Antibody Fv variants against a UPF0033 domain-containing protein

Target, a UPF0033 domain-containing protein: MVEGKDATHLLDVLGFFCPVPVVEAKQALSNMEIGSVLQVLASDPETLHDIPLMIGRTPHELLSVQSNQGEYTFLIEVRRDA

Starting Fv, with heavy (H:) and light (L:) chains each numbered sequentially: VH: QVQLQESGPGLVKPSETLSLTCTVSGFSLDIGLNHWVRQAPGKGLEWLGVIWTYGIAYYNTPFTSRLTISVDTSKNQFSLKLSSVTAADTAVYYCARQDFGQGPHWGQGTLVTVSS VL: EIVLTQSPDFQSVTPKEKVTITCRASQSVWSRLHWYQQKPDQSPKLLIKHATELESGIPSRFSGSGSGTDFTLTINSLEAEDAATYYCQQMSFDSSTFGQGTKLEIK

Every structure and binding outcome here is a computed prediction, and none has been measured.

1. What does L:Arg32Leu do? This CDR-L1 arginine hydrogen-bonds to the target backbone at Ile55, Gly56, Thr58 and His60, and rests against Gly56. The edit is expected to hurt badly, so the starting design remains the parent. The variant has no reliable modelled pose. Arginine probably caps the carbonyls exposed where a target helix ends, which leucine's hydrocarbon side chain cannot do.

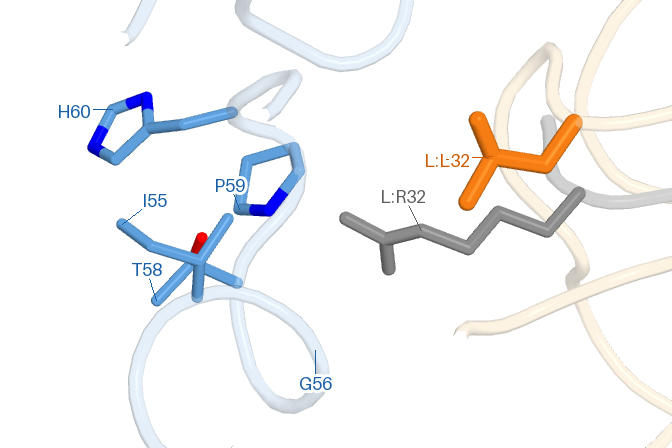
L:Arg32Leu, with the old side chain in gray, the new one in orange, and target Ile55, Gly56, Thr58, Pro59 and His60 in blue. Here and below, any dashes link polar atoms that lie close in one sampled model; the description keeps to bonds found in a majority of the models.

2. How does H:Ile31Leu fare? The CDR-H1 isoleucine lies against Val65 and Gln66 on a target strand. Predicted binding hardly moves, and the parent is kept. Leucine touches the same residues, although L:Trp30 loses its hydrogen bond to target Asp81. This patch of strand seems indifferent to where the aliphatic side chain branches.

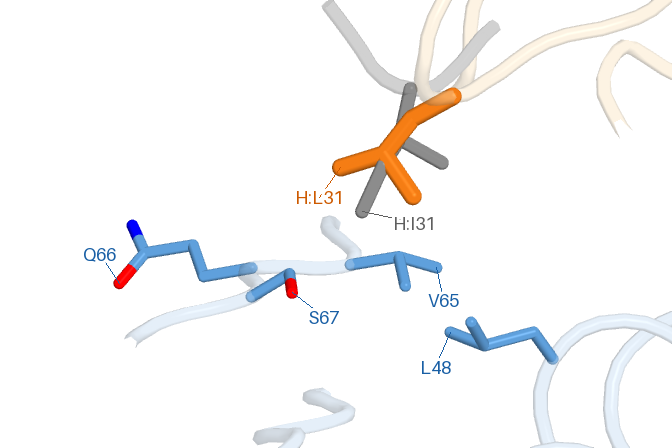
H:Ile31Leu beside target Leu48, Val65, Gln66 and Ser67.

3. What happens with L:Phe93Trp? In CDR-L3, the phenylalanine sits on Pro52 and Gly56 of the target helix. Tryptophan is expected to hurt and is not adopted. The binder's placement becomes too uncertain to assign new contacts. Glycine leaves room for a flat ring on the helix surface, but the larger indole may exceed that space.

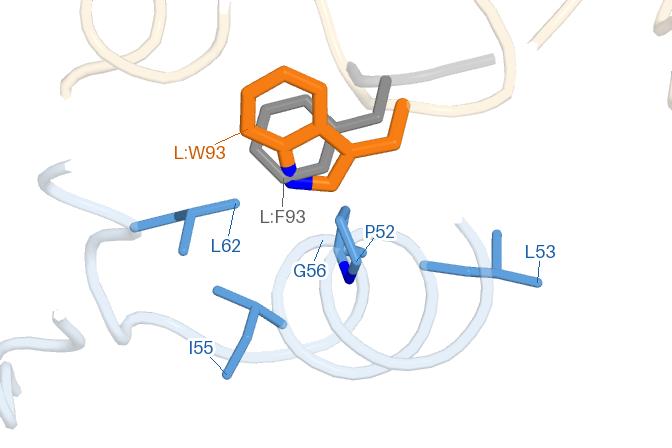
L:Phe93Trp with target Pro52, Leu53, Ile55, Gly56 and Leu62.

4. What is the effect of L:Trp30Leu? This CDR-L1 tryptophan covers target Arg57, Thr58, Pro59 and Asp81, and hydrogen-bonds to Asp81. The change is expected to hurt, leaving the parent in place. No dependable pose emerges. Leucine is hydrophobic too, but it lacks the broad face and hydrogen-bond donor that probably suit this partly polar surface.

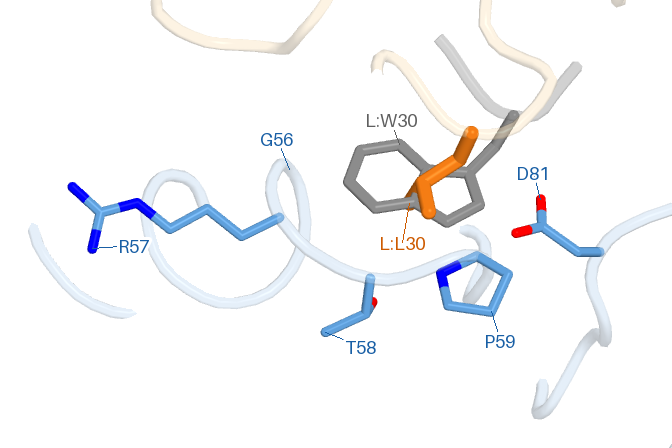
L:Trp30Leu near target Gly56, Arg57, Thr58, Pro59 and Asp81.

5. How does H:Phe100Arg compare with the parent? The CDR-H3 phenylalanine contacts target strand residues Leu62 and Val65. Arginine is expected to hurt severely and is dropped. The complex cannot be modelled with confidence, but a plausible cost is that a long, charged side chain must shed water to sit against a hydrophobic patch.

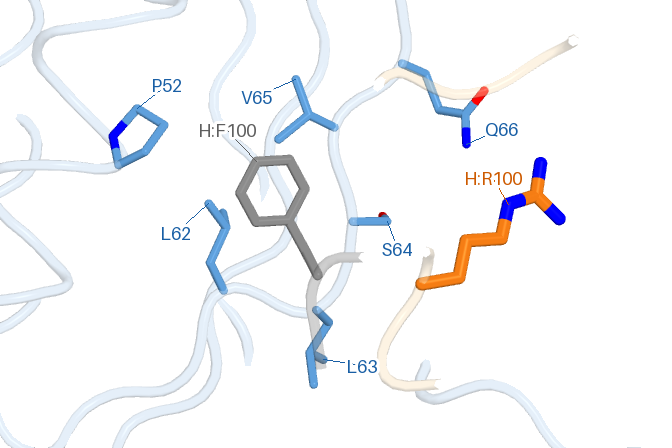
H:Phe100Arg, laid onto the parent's pose, with target Pro52 and Leu62 through Gln66.

6. What comes of L:Phe93Met? The edit removes the ring that rests on target Pro52 and Gly56. It is expected to make little difference, so phenylalanine stays. Methionine keeps the Pro52 contact and trades Gly56 for Leu62. A flexible hydrophobic chain can apparently supply about as much packing here as a phenyl ring.

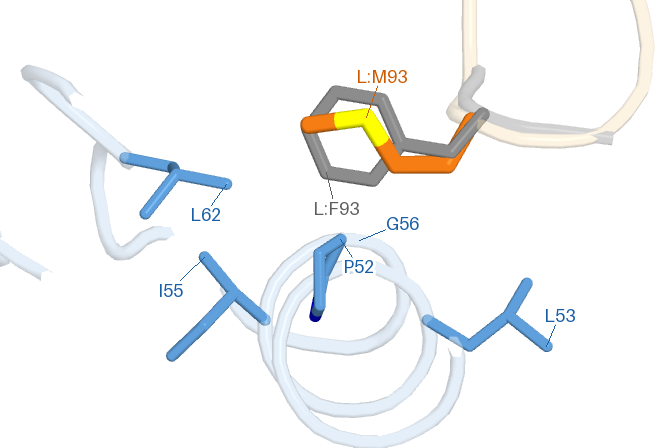
L:Phe93Met among target Pro52, Leu53, Ile55, Gly56 and Leu62.

7. What about L:Arg32Tyr? The parent's arginine bonds to the backbone of target Ile55, Gly56, Thr58 and His60. Tyrosine is expected to hurt, and arginine is retained. There is no trustworthy pose from which to read contacts. A hydroxyl can donate a hydrogen bond, but on a rigid ring it is unlikely to match the spread of donors in a guanidinium group.

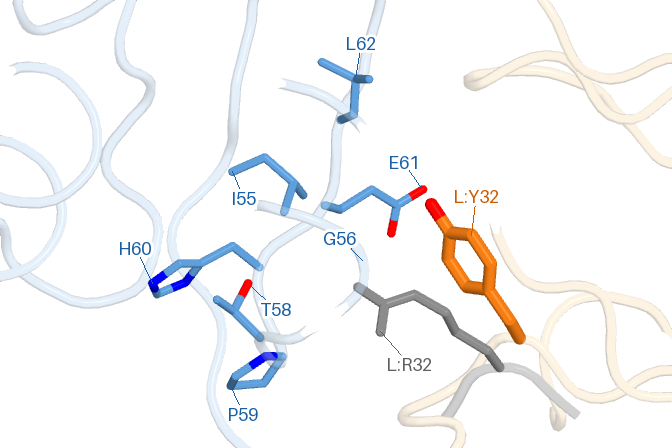
L:Arg32Tyr, superimposed on the parent's pose, with target Ile55, Gly56 and Thr58 through Leu62.

8. How does the design respond to H:Ile56Thr? This CDR-H2 isoleucine leans on His49 in the target helix. The edit is predicted to be about neutral and is not carried forward. Threonine still touches His49, while H:Ile31 picks up target Ser67 and H:Phe100 picks up target Ser64. A smaller, more polar beta-branched residue seems adequate, and the extra contacts bring no evident benefit.

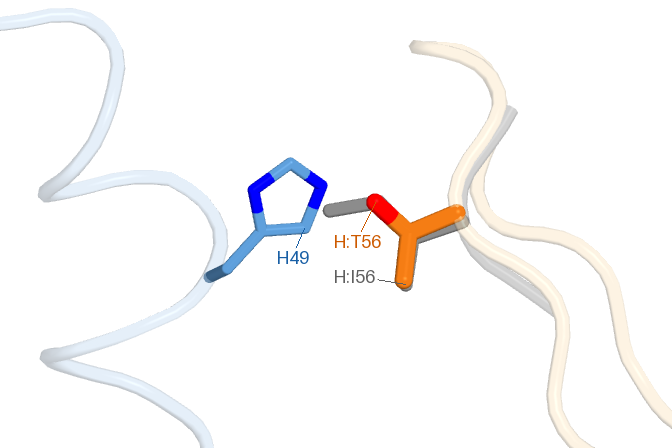
H:Ile56Thr next to target His49.

9. What does L:Arg32Gln change? It replaces the arginine that touches target Gly56 and bonds to the backbone where the helix turns into a loop. This is expected to hurt a great deal, so the parent stands. The binder has no well-defined modelled position. Glutamine can donate hydrogen bonds but is shorter and uncharged, suggesting that polarity alone is insufficient here.

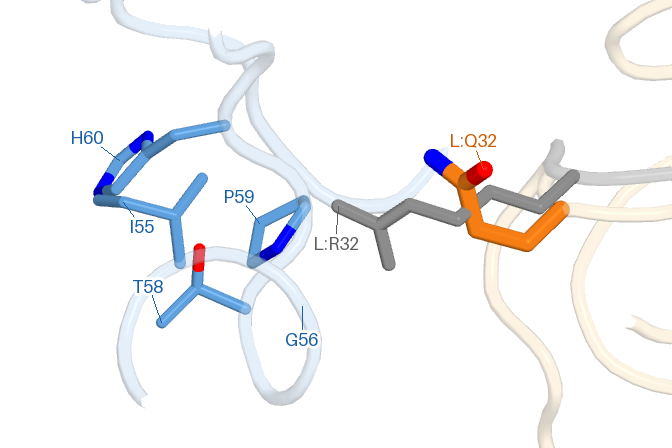
L:Arg32Gln with target Ile55, Gly56, Thr58, Pro59 and His60.

10. How does L:Trp30Asp turn out? The indole lies across target Arg57, Thr58 and Pro59, and both touches and hydrogen-bonds to Asp81. Aspartate is expected to hurt and is set aside. Its contacts cannot be assigned reliably. Although it could in principle pair with target Arg57, it offers little packing surface and may be repelled by Asp81.

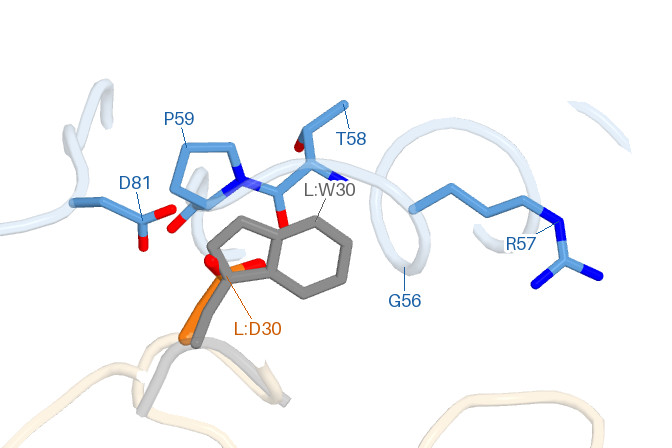
L:Trp30Asp beside target Gly56, Arg57, Thr58, Pro59 and Asp81.

11. What follows from L:Phe93Tyr? This adds a hydroxyl to the ring lying on target Pro52 and Gly56. The edit is expected to help, and the variant becomes the parent. Tyrosine keeps those contacts and reaches target Ile55, while L:His50 gains a hydrogen bond to target Glu61. The modest extension may fill the site better without the width of tryptophan.

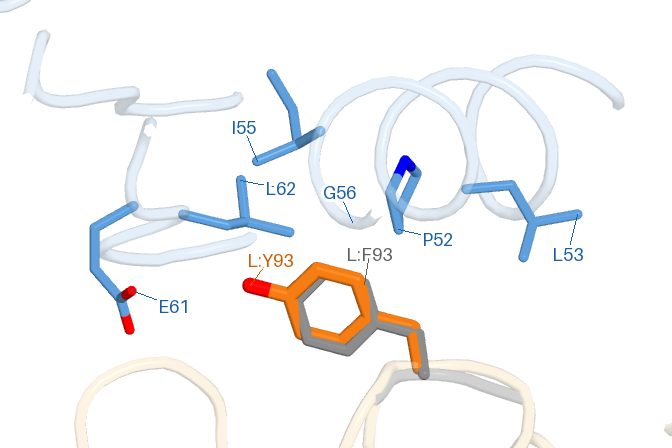
L:Phe93Tyr with target Pro52, Leu53, Ile55, Gly56, Glu61 and Leu62.

12. What happens with L:Trp30Tyr? In this parent, tryptophan rests on target Arg57, Thr58 and Pro59 and hydrogen-bonds to Asp81. Tyrosine is expected to help, and it joins L:Phe93Tyr in the new parent. It touches all those residues and hydrogen-bonds to the Arg57 backbone instead of Asp81, while the bond between L:His50 and target Glu61 disappears. Given the leucine and aspartate results, the site probably favors an aromatic face with a donor, and tyrosine may place that donor better.

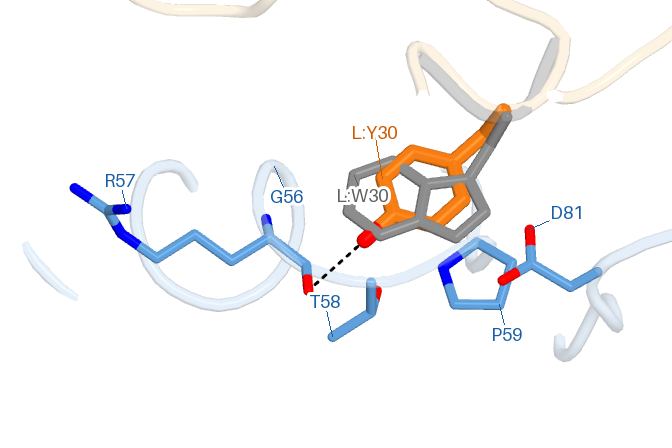
L:Trp30Tyr near target Gly56, Arg57, Thr58, Pro59 and Asp81.

13. How does L:Arg32Leu fare with both new tyrosines present? The arginine still bonds to the target backbone at Ile55, Gly56, Thr58 and His60. Once more the edit is expected to hurt badly, and it is discarded. The variant again lacks a credible pose, which suggests that the nearby tyrosines cannot make up for arginine's backbone bonds.

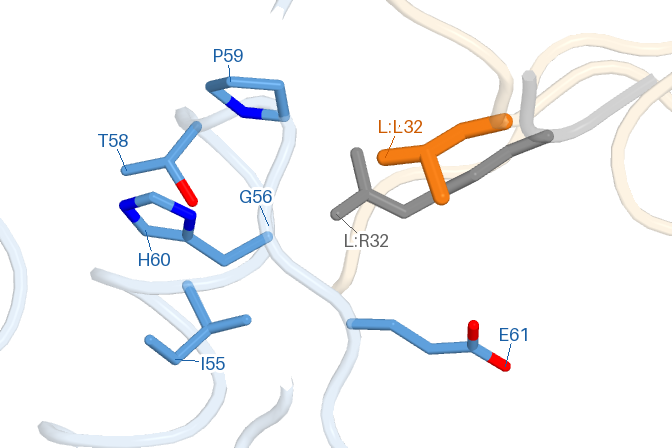
L:Arg32Leu with target Ile55, Gly56 and Thr58 through Glu61.

14. What is the effect of H:Phe100Pro? The phenylalanine now stretches along target Leu62, Leu63, Ser64 and Val65. Proline is expected to help greatly and is carried into the parent. It touches only Leu62 and Ser64, but neighboring H:Gly101 forms a backbone-to-backbone hydrogen bond with target Leu62, and H:Trp52 reaches target Val65. The compact, constrained ring probably shapes CDR-H3 to meet the strand while clearing room for the tryptophan.

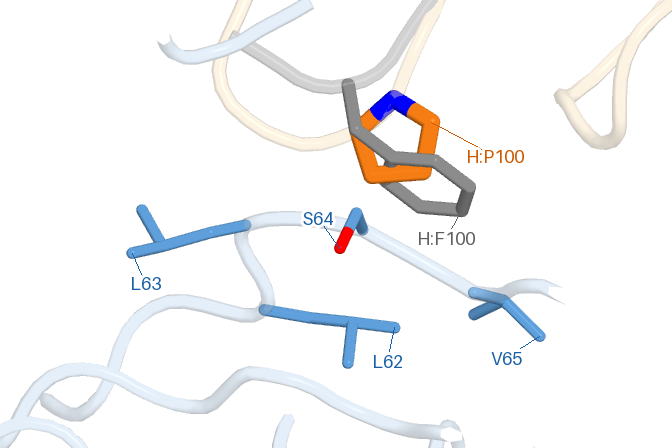
H:Phe100Pro alongside target Leu62, Leu63, Ser64 and Val65.

15. What does H:Tyr54Leu do? This CDR-H2 tyrosine lies against target Leu48 and hydrogen-bonds to its backbone. The edit is expected to hurt, so tyrosine stays. Leucine maintains contact with Leu48 but cannot make the bond, and H:Trp52 loses touch with target Val65. The hydroxyl may hold the loop in a position that also benefits the tryptophan.

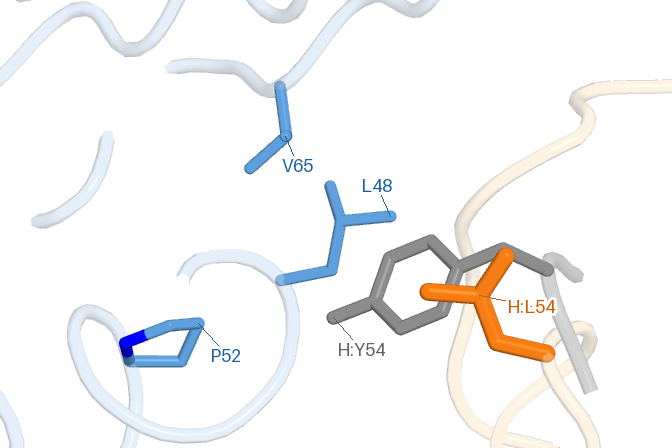
H:Tyr54Leu with target Leu48, Pro52 and Val65.

16. How does H:Trp52Tyr compare? The CDR-H2 tryptophan spans the target's helix and strand, touching Pro52 and Val65. Tyrosine is expected to hurt severely, and the parent is unchanged. The new ring only grazes Pro52, and H:Pro100 loses its contact with target Ser64. Bridging this gap appears to take the full breadth of an indole.

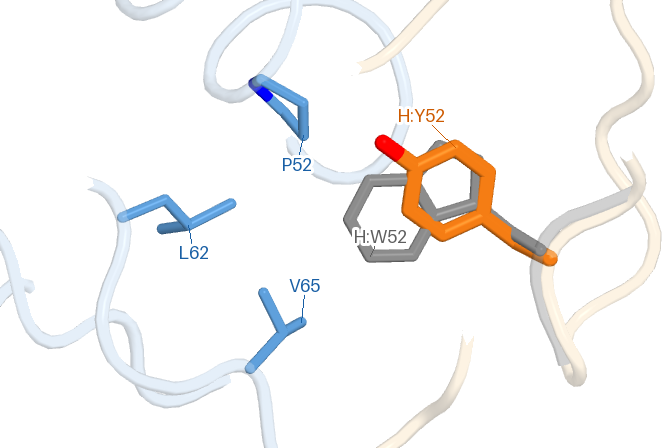
H:Trp52Tyr near target Pro52, Leu62 and Val65.

17. What comes of H:Pro100Tyr? Proline sits against target Leu62 and Ser64. Replacing it is expected to hurt a great deal, so it remains. Tyrosine contacts target Pro52, Leu62 and Val65 and hydrogen-bonds to the Leu48 backbone. However, H:Gly101 loses its backbone bond to target Leu62, H:Trp52 exchanges target Val65 for Leu48 and His49, and H:Ile31 leaves target Gln66. The bulky ring seems to gain its own contacts at the expense of a better arrangement around it.

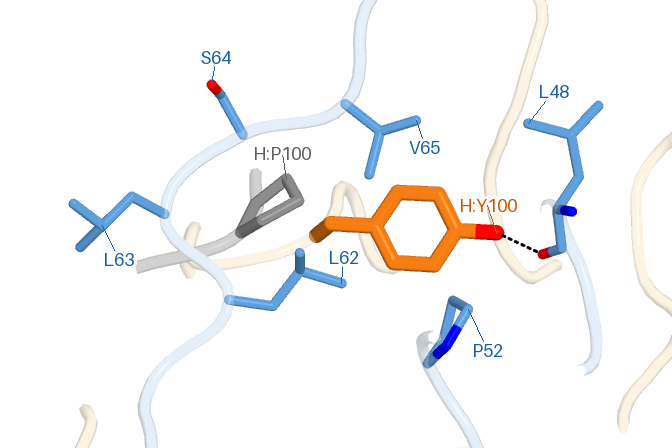
H:Pro100Tyr with target Leu48, Pro52 and Leu62 through Val65.

18. What about L:Tyr93Phe in the current parent? Here tyrosine touches target Pro52, Ile55, Gly56 and Leu62, and hydrogen-bonds to the Leu62 backbone. Removing the hydroxyl is expected to hurt badly, and tyrosine is kept. Phenylalanine loses that bond and the Ile55 contact, while H:Ile31 parts from target Gln66 and H:Trp52 from target Val65. The loss exceeds the gain in variant 11, perhaps because the hydroxyl now has a backbone partner that it lacks there.

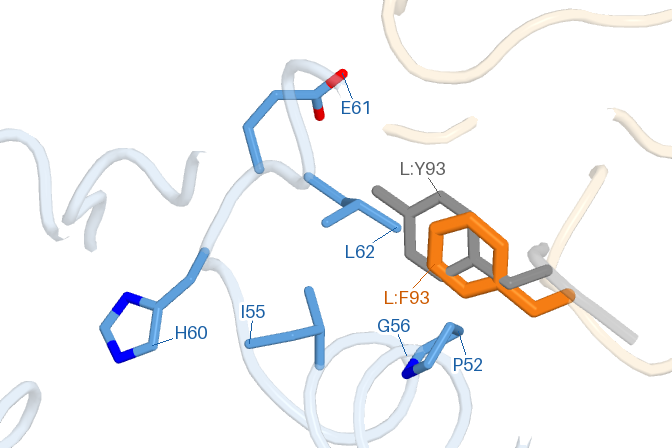
L:Tyr93Phe beside target Pro52, Ile55, Gly56, His60, Glu61 and Leu62.

The best design overall is variant 14, carrying L:Phe93Tyr + L:Trp30Tyr + H:Phe100Pro. Together these edits are expected to help greatly relative to the start, and the interface is modelled with confidence.

Its sequence: VH: QVQLQESGPGLVKPSETLSLTCTVSGFSLDIGLNHWVRQAPGKGLEWLGVIWTYGIAYYNTPFTSRLTISVDTSKNQFSLKLSSVTAADTAVYYCARQDPGQGPHWGQGTLVTVSS VL: EIVLTQSPDFQSVTPKEKVTITCRASQSVYSRLHWYQQKPDQSPKLLIKHATELESGIPSRFSGSGSGTDFTLTINSLEAEDAATYYCQQMSYDSSTFGQGTKLEIK

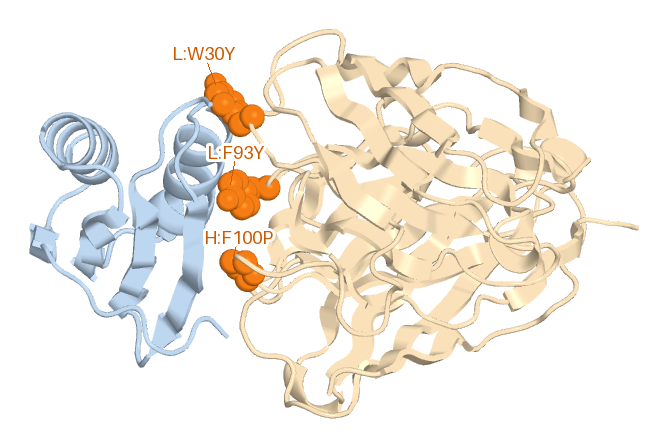
The whole final complex, with the target in pale blue, the binder in pale orange and the side chains that differ from the start as orange spheres.

What does this target want from a binder? The predictions favor hydrogen bonds to its backbone, supported by well-fitted rings. Where the target helix ends, they favor L:Arg32 over leucine, glutamine or tyrosine. Nearby, L:30 does best with an aromatic donor, tyrosine ahead of tryptophan, while leucine and aspartate are disfavored. At L:93, tyrosine links the target helix to the Leu62 backbone. Phenylalanine and methionine are lesser options there, and tryptophan is one to avoid.

On the heavy chain, the predictions favor compact H:Pro100, with H:Gly101 bonded to target Leu62, over an aromatic residue or arginine. They also favor the broad ring of H:Trp52 between target Pro52 and Val65, and the hydroxyl-bearing H:Tyr54 at target Leu48. H:31 and H:56 each tolerate the one modest substitution tried. H:Tyr58 on target His49 and L:Asp94 on target Leu53 belong to the modelled interface, but their importance is untested. Above all, the predictions discourage giving up a bond to the target's backbone, even for a side chain that touches more of its surface.